# Reshaping a nanobody's interface with a thioesterase

The target, a thioesterase superfamily protein: MARPQLQPREDREVFVVPLDVRPEHIDENNHVNNVVYVGWLQDVGTAHWNARFDDETRARWSWIALRHEIDYLRAIEPGATGVVARTWVGDPQGPRFNRYVRIEDAEGRLCAQGLSEWCLVDAQTLRPARIPAEMLGPFTA

The starting nanobody: QLQLVESGGGLVQAGGSMRLSCAASRNVDLFIVGWHRQAPGKQRELVAKILQGLKYYADSVKGRFTISRDNTKNTVYLQMNSLKVEDTAVYYCAAKDYDDGESYWGQGTQVTVSS

The site lay mostly on the target's strands, where Ile64, Leu66, Cys119, Val121, Leu126 and Pro128 offered a nonpolar surface, and Arg96 and Arg127 added positive charge. A target loop contributed Gln124 and Thr125.

Every structure and binding outcome here was computed rather than measured. Numbering is sequential along each chain, not an antibody scheme. Substituted residues are always the binder's, and their contact partners the target's. Each mutant was compared with the best so far, the working design, and discarded unless it improved on it.

## Leu51Met and Asp99Phe

Leu51 in CDR2 rested against Ile64 and Leu126, while Asp99 in CDR3 formed a salt bridge with Arg96. With both replaced, predicted binding went sharply downward. No reliable pose emerged, though losing the charge pair may have contributed.

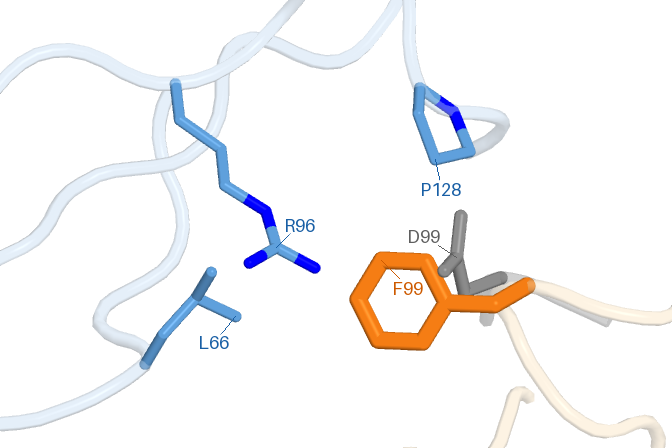
Asp99Phe on the earlier pose near target Arg96, with the old side chain gray, the new one orange and target residues blue. Dashes in these pictures mark polar contacts in a single prediction; the description keeps to bonds found in a majority of the models.

## Leu51Phe and Gln52Val

Beside Leu51, Gln52 touched Ile64 and hydrogen-bonded to the Ala65 backbone. The prediction marked this pair as strongly affinity-reducing. The binder could not be placed confidently; phenylalanine may have been too bulky, and valine's side chain cannot hydrogen-bond.

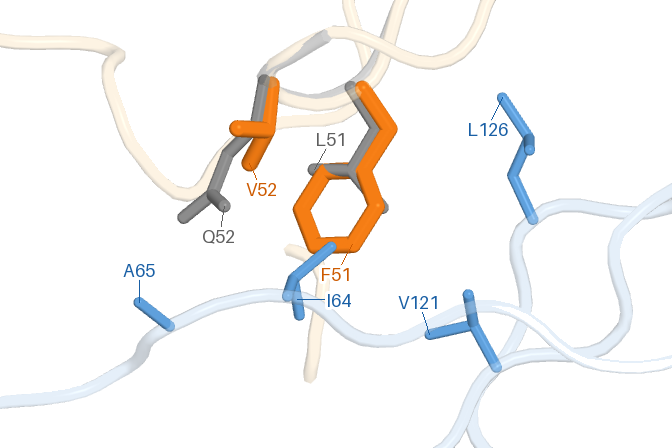
Leu51Phe and Gln52Val on the earlier pose, near target Ile64, Ala65 and Leu126.

## Leu30Met, Leu51Phe, Gln52Tyr and Tyr98Asn

Besides the same CDR2 pair, this mutant changed CDR1's Leu30, which touched Leu66, and CDR3's Tyr98, which covered Ile64, Leu66, Cys119 and Pro128 and hydrogen-bonded to Arg96. It was expected to lower affinity greatly. Its pose was uncertain, but small, polar asparagine seemed a poor substitute for the ring.

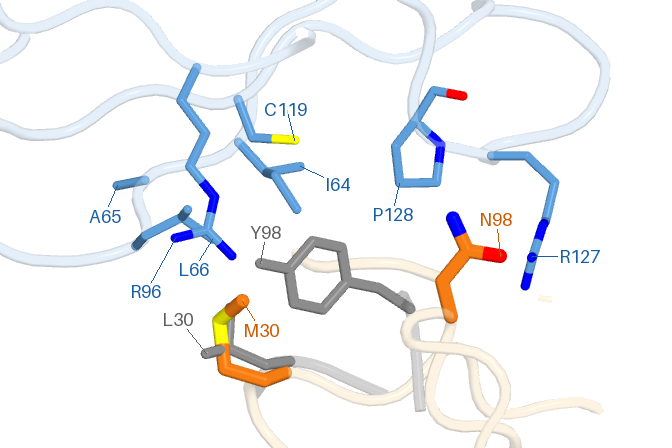
Tyr98Asn and Leu30Met on the earlier pose, near target Ile64, Leu66 and Pro128.

## Leu30Met, Leu51Tyr, Leu54Asn and Asp97Gln

Leu54 in CDR2 lay against Ser62 and Leu126, Leu30 and Leu51 met the nonpolar surface, and Asp97 had no steady partner. The substitutions produced much weaker predicted binding. No dependable pose resulted, perhaps because three packing leucines went at once.

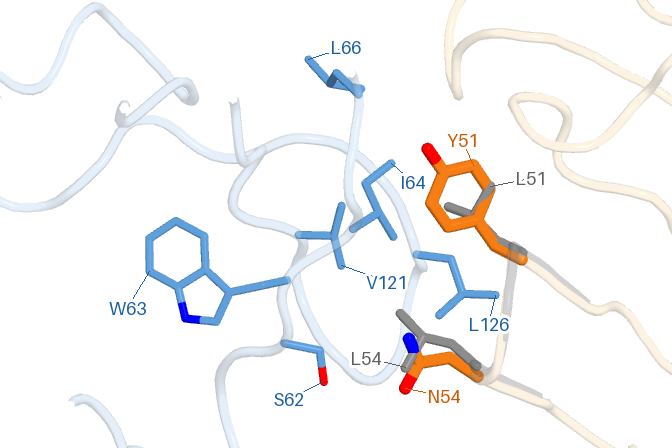
Leu54Asn and Leu51Tyr on the earlier pose, near target Ser62, Ile64 and Leu126.

## Leu54Ile and Tyr98Trp

Leu54 touched Ser62 and Leu126, and Tyr98 spanned the patch around Cys119. This mutant was predicted to stick better than the start and became the working design.

Both new residues kept their predecessors' packing partners, but Trp98 traded the Arg96 hydrogen bond for one from its backbone to Arg127. Its larger ring may have covered the patch better, though neither substitution was tested alone.

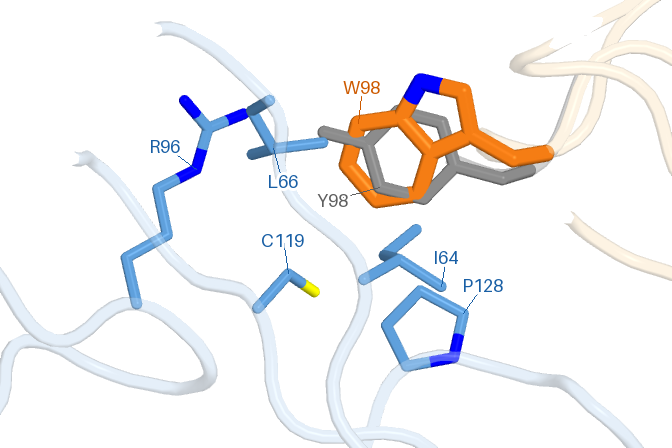
Tyr98Trp among target Ile64, Leu66, Cys119 and Pro128.

## Leu30Gly, Lys49Gly, Gln52Ser and Tyr56Trp

In CDR2, Lys49 hydrogen-bonded to the Thr125 backbone and leaned on Thr125 and Leu126, Gln52 held Ile64 and Ala65, and Tyr56 touched Gln124. Leu30 now only grazed the target. Predicted affinity stood far below the working design's. The pose was unresolved; shortening three side chains probably removed support.

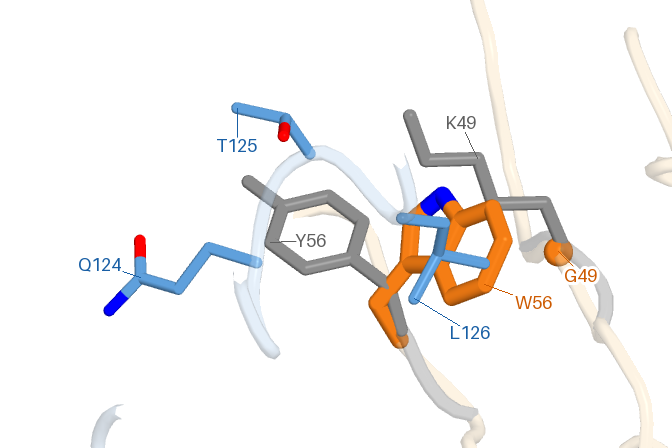
Tyr56Trp and Lys49Gly on the earlier pose, beside target Gln124, Thr125 and Leu126.

## Trp98Leu and Gly101Glu

Trp98 covered Ile64, Leu66, Cys119 and Pro128, whereas Gly101, also in CDR3, made no steady contact. Computed binding moved downward. Glu101 formed a salt bridge with Arg127, but Leu98 reached only Pro128, so lost packing apparently outweighed the new charge pair.

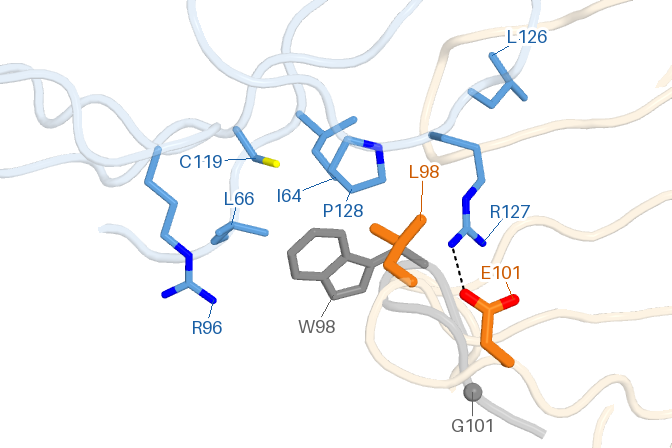
Trp98Leu and Gly101Glu near target Leu66, Arg127 and Pro128.

## Trp98Leu and Asp99Ile

Here the broadly packed Trp98 changed along with Asp99, which by now only brushed Arg127. The pair was modelled as affinity-reducing.

Leu98 met Ile64 and Leu66, and both new residues hydrogen-bonded to Arg96 through their backbones. Contacts changed elsewhere too, and the gains may not have covered losses such as Gln52's bond to Ala65.

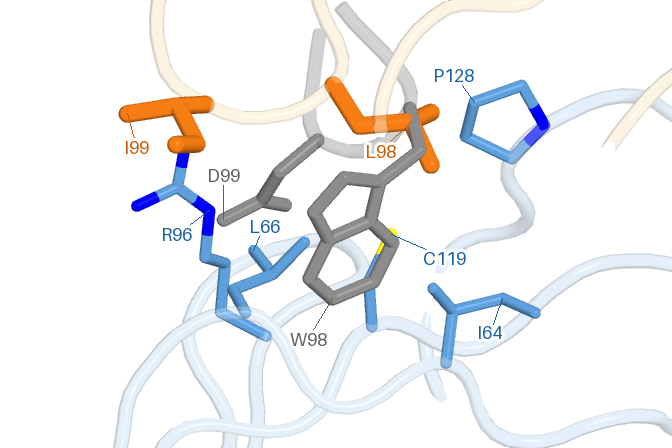
Trp98Leu and Asp99Ile near target Ile64, Leu66 and Arg96, with the old binder on the new pose.

## Lys96Tyr and Trp98Leu

The binder's Lys96, in CDR3, sat near the like-charged target Arg127. Replacing it together with Trp98 produced far weaker predicted binding. No trustworthy pose emerged, and removing the repulsion apparently could not offset losing the large ring.

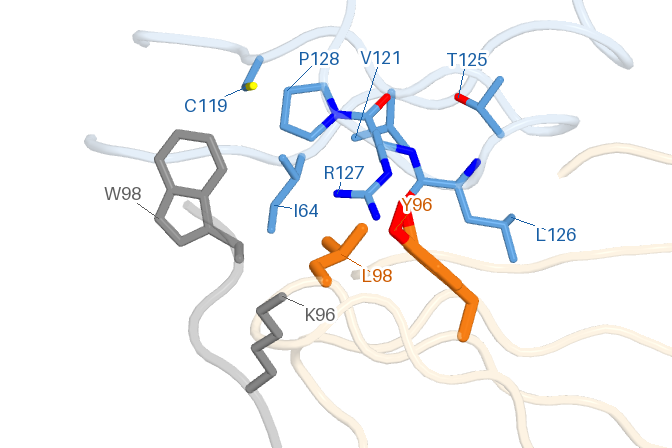
Trp98Leu and Lys96Tyr with target Ile64, Arg127 and Pro128.

## Lys55Asn and Trp98Ser

Lys55 in CDR2 had no steady partner, unlike Trp98 on the nonpolar patch. This mutant was predicted to stick far worse than the working design. Its placement was uncertain, but serine probably left that patch uncovered.

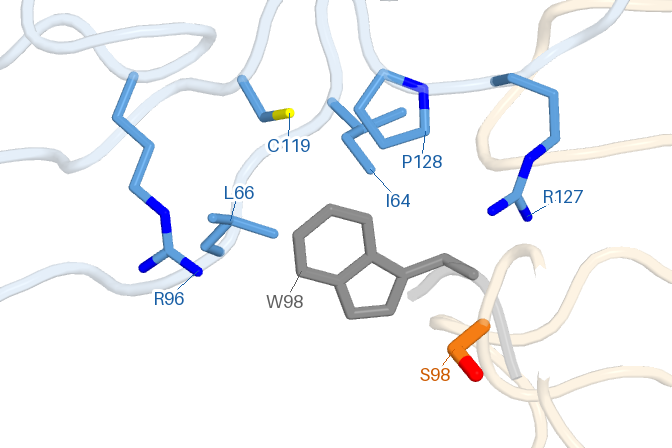
Trp98Ser on the earlier pose, facing target Ile64, Leu66, Cys119 and Pro128.

## Lys96Tyr, Trp98Leu, Asp99Ile and Gly101Glu

This mutant combined the CDR3 substitutions of three earlier pairs. Beforehand, Lys96 and Asp99 lay near Arg127, Trp98 did the packing and Gly101 had no partner. Predicted affinity stood above the working design's, and all four were carried forward.

The pose shifted. Leu98 touched Ile64 and Leu66, Ile99 touched Leu66, and both backbones hydrogen-bonded to target Arg96, which also formed a salt bridge with Glu101. Binder Tyr96 grazed Pro128. Elsewhere in the binder, Ile32 moved from Leu126 to Pro128, Lys49 gained a bond to the Leu126 backbone and Leu51 reached Val121, while Gln52 released Ala65 and Ile54 left Ser62.

Each pair had lost on its own, so the substitutions probably depended on one another to stabilize this arrangement.

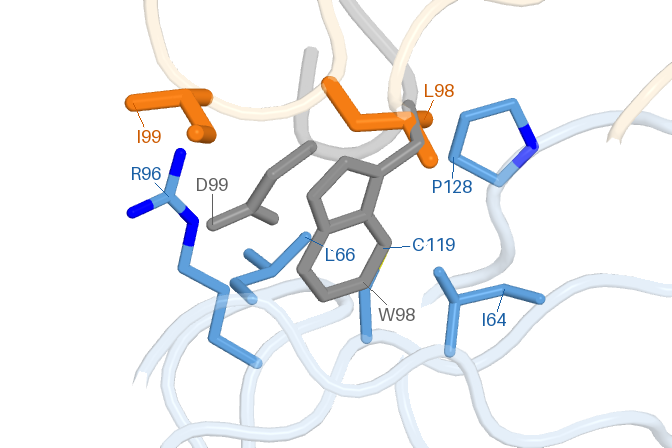
Trp98Leu and Asp99Ile beside target Ile64, Leu66 and Arg96, with the old binder on the new pose.

## Gln52Val and Glu101Gly

Gln52 still rested on Ile64, and Glu101 paired with Arg96. Modelled affinity fell far below that of the new working design. Val52 scarcely reached Ile64 and Gly101 held nothing, so either loss could have mattered.

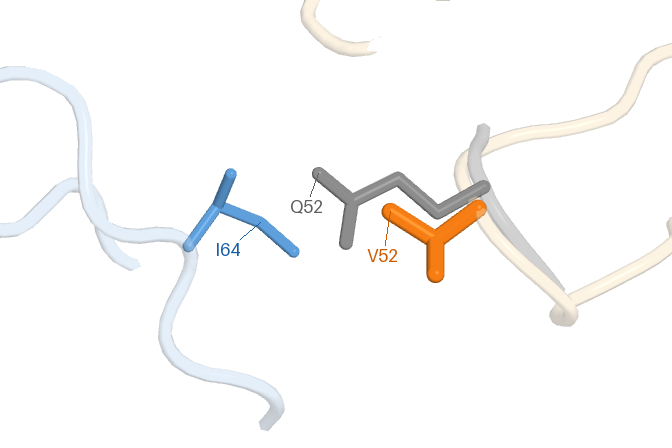
Gln52Val next to target Ile64.

## Ile54Leu and Tyr56Leu

Ile54 touched Leu126, and Tyr56 now lay against Thr125 and Leu126. Predicted binding went upward, and both leucines joined the working design. Their partners were unchanged, so the contacts did not explain the gain; a snugger fit around Leu126 was one possibility.

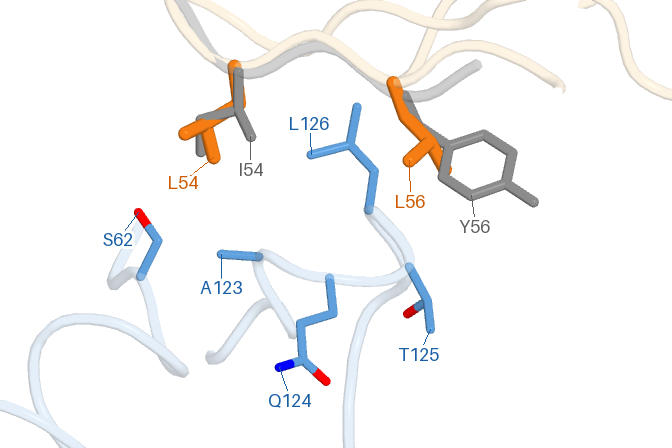
Tyr56Leu and Ile54Leu around target Thr125 and Leu126.

## Ile32Gln, Lys49Phe, Leu51Gln and Gln52Val

Ile32 in CDR1 touched Pro128, Lys49 held the target backbone, Leu51 met Ile64, Val121 and Leu126, and Gln52 met Ile64. The set was computed to be strongly affinity-reducing. No clear pose remained, plausibly because two nonpolar side chains turned polar and lysine's hydrogen-bond donor vanished.

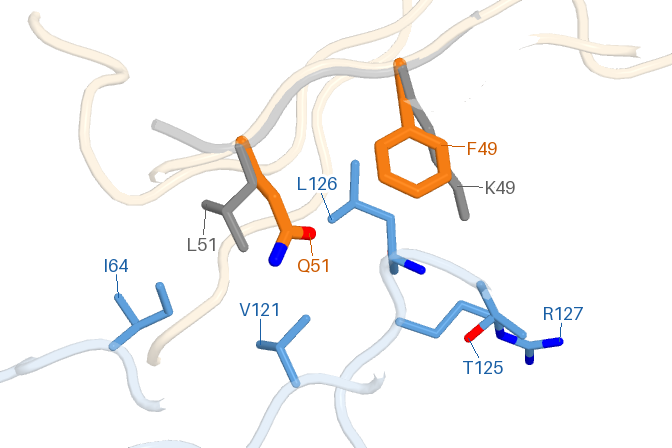
Lys49Phe and Leu51Gln on the earlier pose, near target Ile64, Thr125 and Leu126.

## Leu54Glu and Leu56Trp

Both leucines rested on Leu126, with Leu56 also on Thr125. Their replacement was expected to lower affinity. The new residues kept those partners, but binder Leu51 lost Leu126, suggesting that added charge or bulk disturbed the neighboring packing.

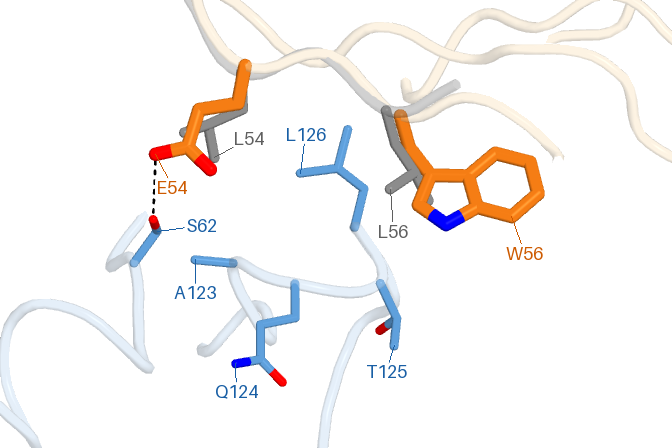
Leu56Trp and Leu54Glu beside target Thr125 and Leu126.

## Ile32Ala and Leu54Phe

Ile32 sat on Pro128 and Leu54 on Leu126. These substitutions produced much weaker modelled binding.

Phe54 added Ser62 and Ile64 as partners, but Ala32 only skimmed Leu126, and that target residue lost its hydrogen bond from Lys49 and its packing with Leu51. The extra contacts apparently could not make up for a looser hold there.

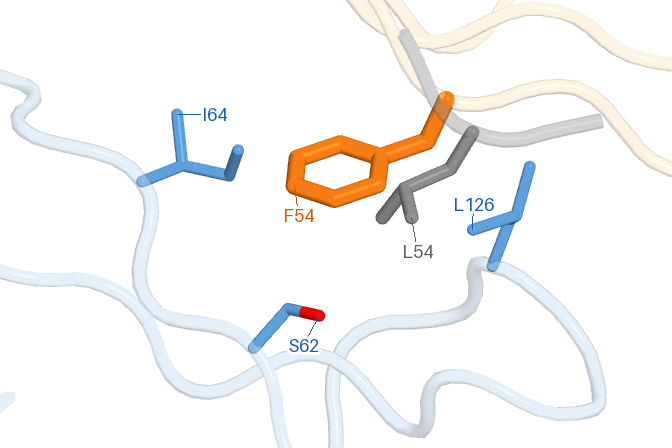
Leu54Phe against target Ser62, Ile64 and Leu126.

## Lys49Val, Ile50Leu, Leu56Ile and Ile99Leu

Lys49 and Leu56 engaged Thr125 and Leu126, Ile50 brushed Leu126, and Ile99 contacted Leu66 and Arg96. This mutant was predicted to stick far worse than the working design. It had no convincing pose; the least conservative substitution, Lys49Val, was a suspect because it removed a hydrogen-bond donor.

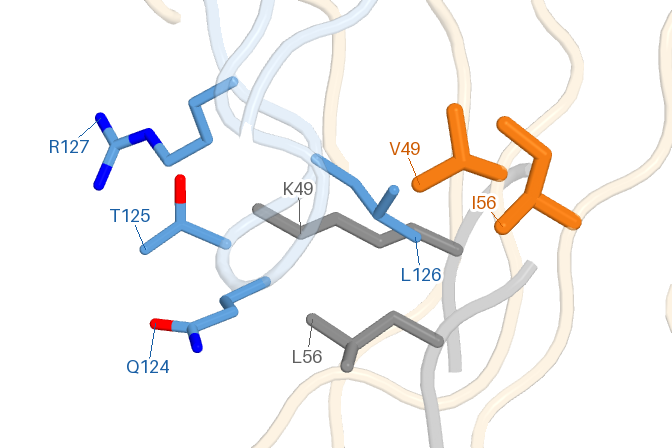
Lys49Val and Leu56Ile with target Thr125 and Leu126.

## Leu51Trp, Gln52Val, Tyr96Lys and Leu98Tyr

Leu51, Gln52 and Leu98 all touched Ile64, and binder Tyr96 now rested on Pro128. Predicted affinity stood far below the working design's. With the pose uncertain, crowding by larger rings and renewed repulsion from Arg127 were only possible explanations.

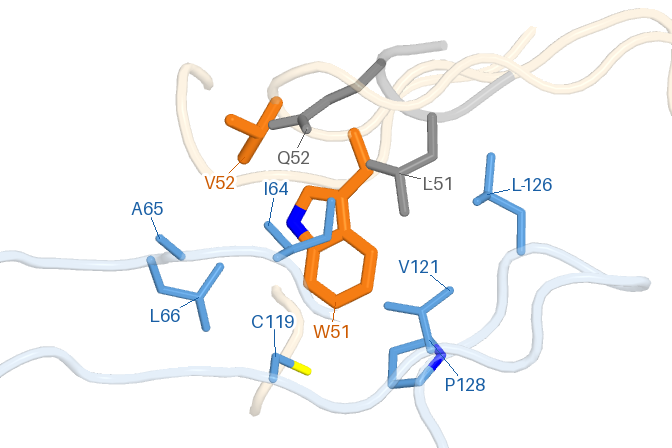
Leu51Trp and Gln52Val with target Ile64, Val121 and Leu126.

## The final design

The best variant was the Ile54Leu and Tyr56Leu mutant: QLQLVESGGGLVQAGGSMRLSCAASRNVDLFIVGWHRQAPGKQRELVAKILQGLKLYADSVKGRFTISRDNTKNTVYLQMNSLKVEDTAVYYCAAYDLIDEESYWGQGTQVTVSS

It differed from the start by Tyr56Leu, Lys96Tyr, Tyr98Leu, Asp99Ile and Gly101Glu, position 54 having returned to leucine. It was predicted to bind far better, with a confidently modelled interface.

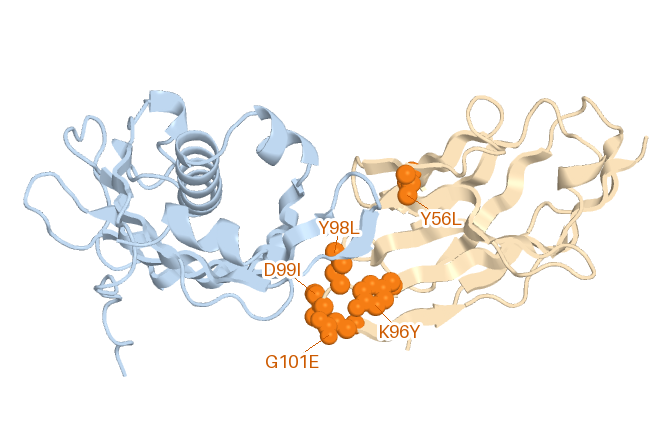
The final complex, with the target pale blue, the binder pale orange and side chains that differ from the start as orange spheres.

## What this target wants

The predictions favored medium-sized aliphatic side chains on the nonpolar surface: binder Leu51, Leu54 and Leu56 around target Leu126, binder Leu30, Leu98 and Ile99 on target Leu66, and binder Ile32, joined by aromatic Tyr96, on target Pro128. Binder Leu51, Gln52 and Leu98 shared target Ile64.

They also favored two polar anchors. Binder Lys49 bonded to the backbone of target Thr125 and Leu126, while binder Glu101 and the backbone at 98 and 99 engaged target Arg96. Leucine beat tryptophan at 98 only with the other three CDR3 substitutions, so that loop was best treated as a unit.

The predictions disfavored mutants that replaced Lys49, Leu51 or Gln52, made position 32 small or polar, put polar or aromatic residues at 54, or placed a small polar residue at 98. Because substitutions always came in groups, these cautions apply more firmly to combinations than to single residues.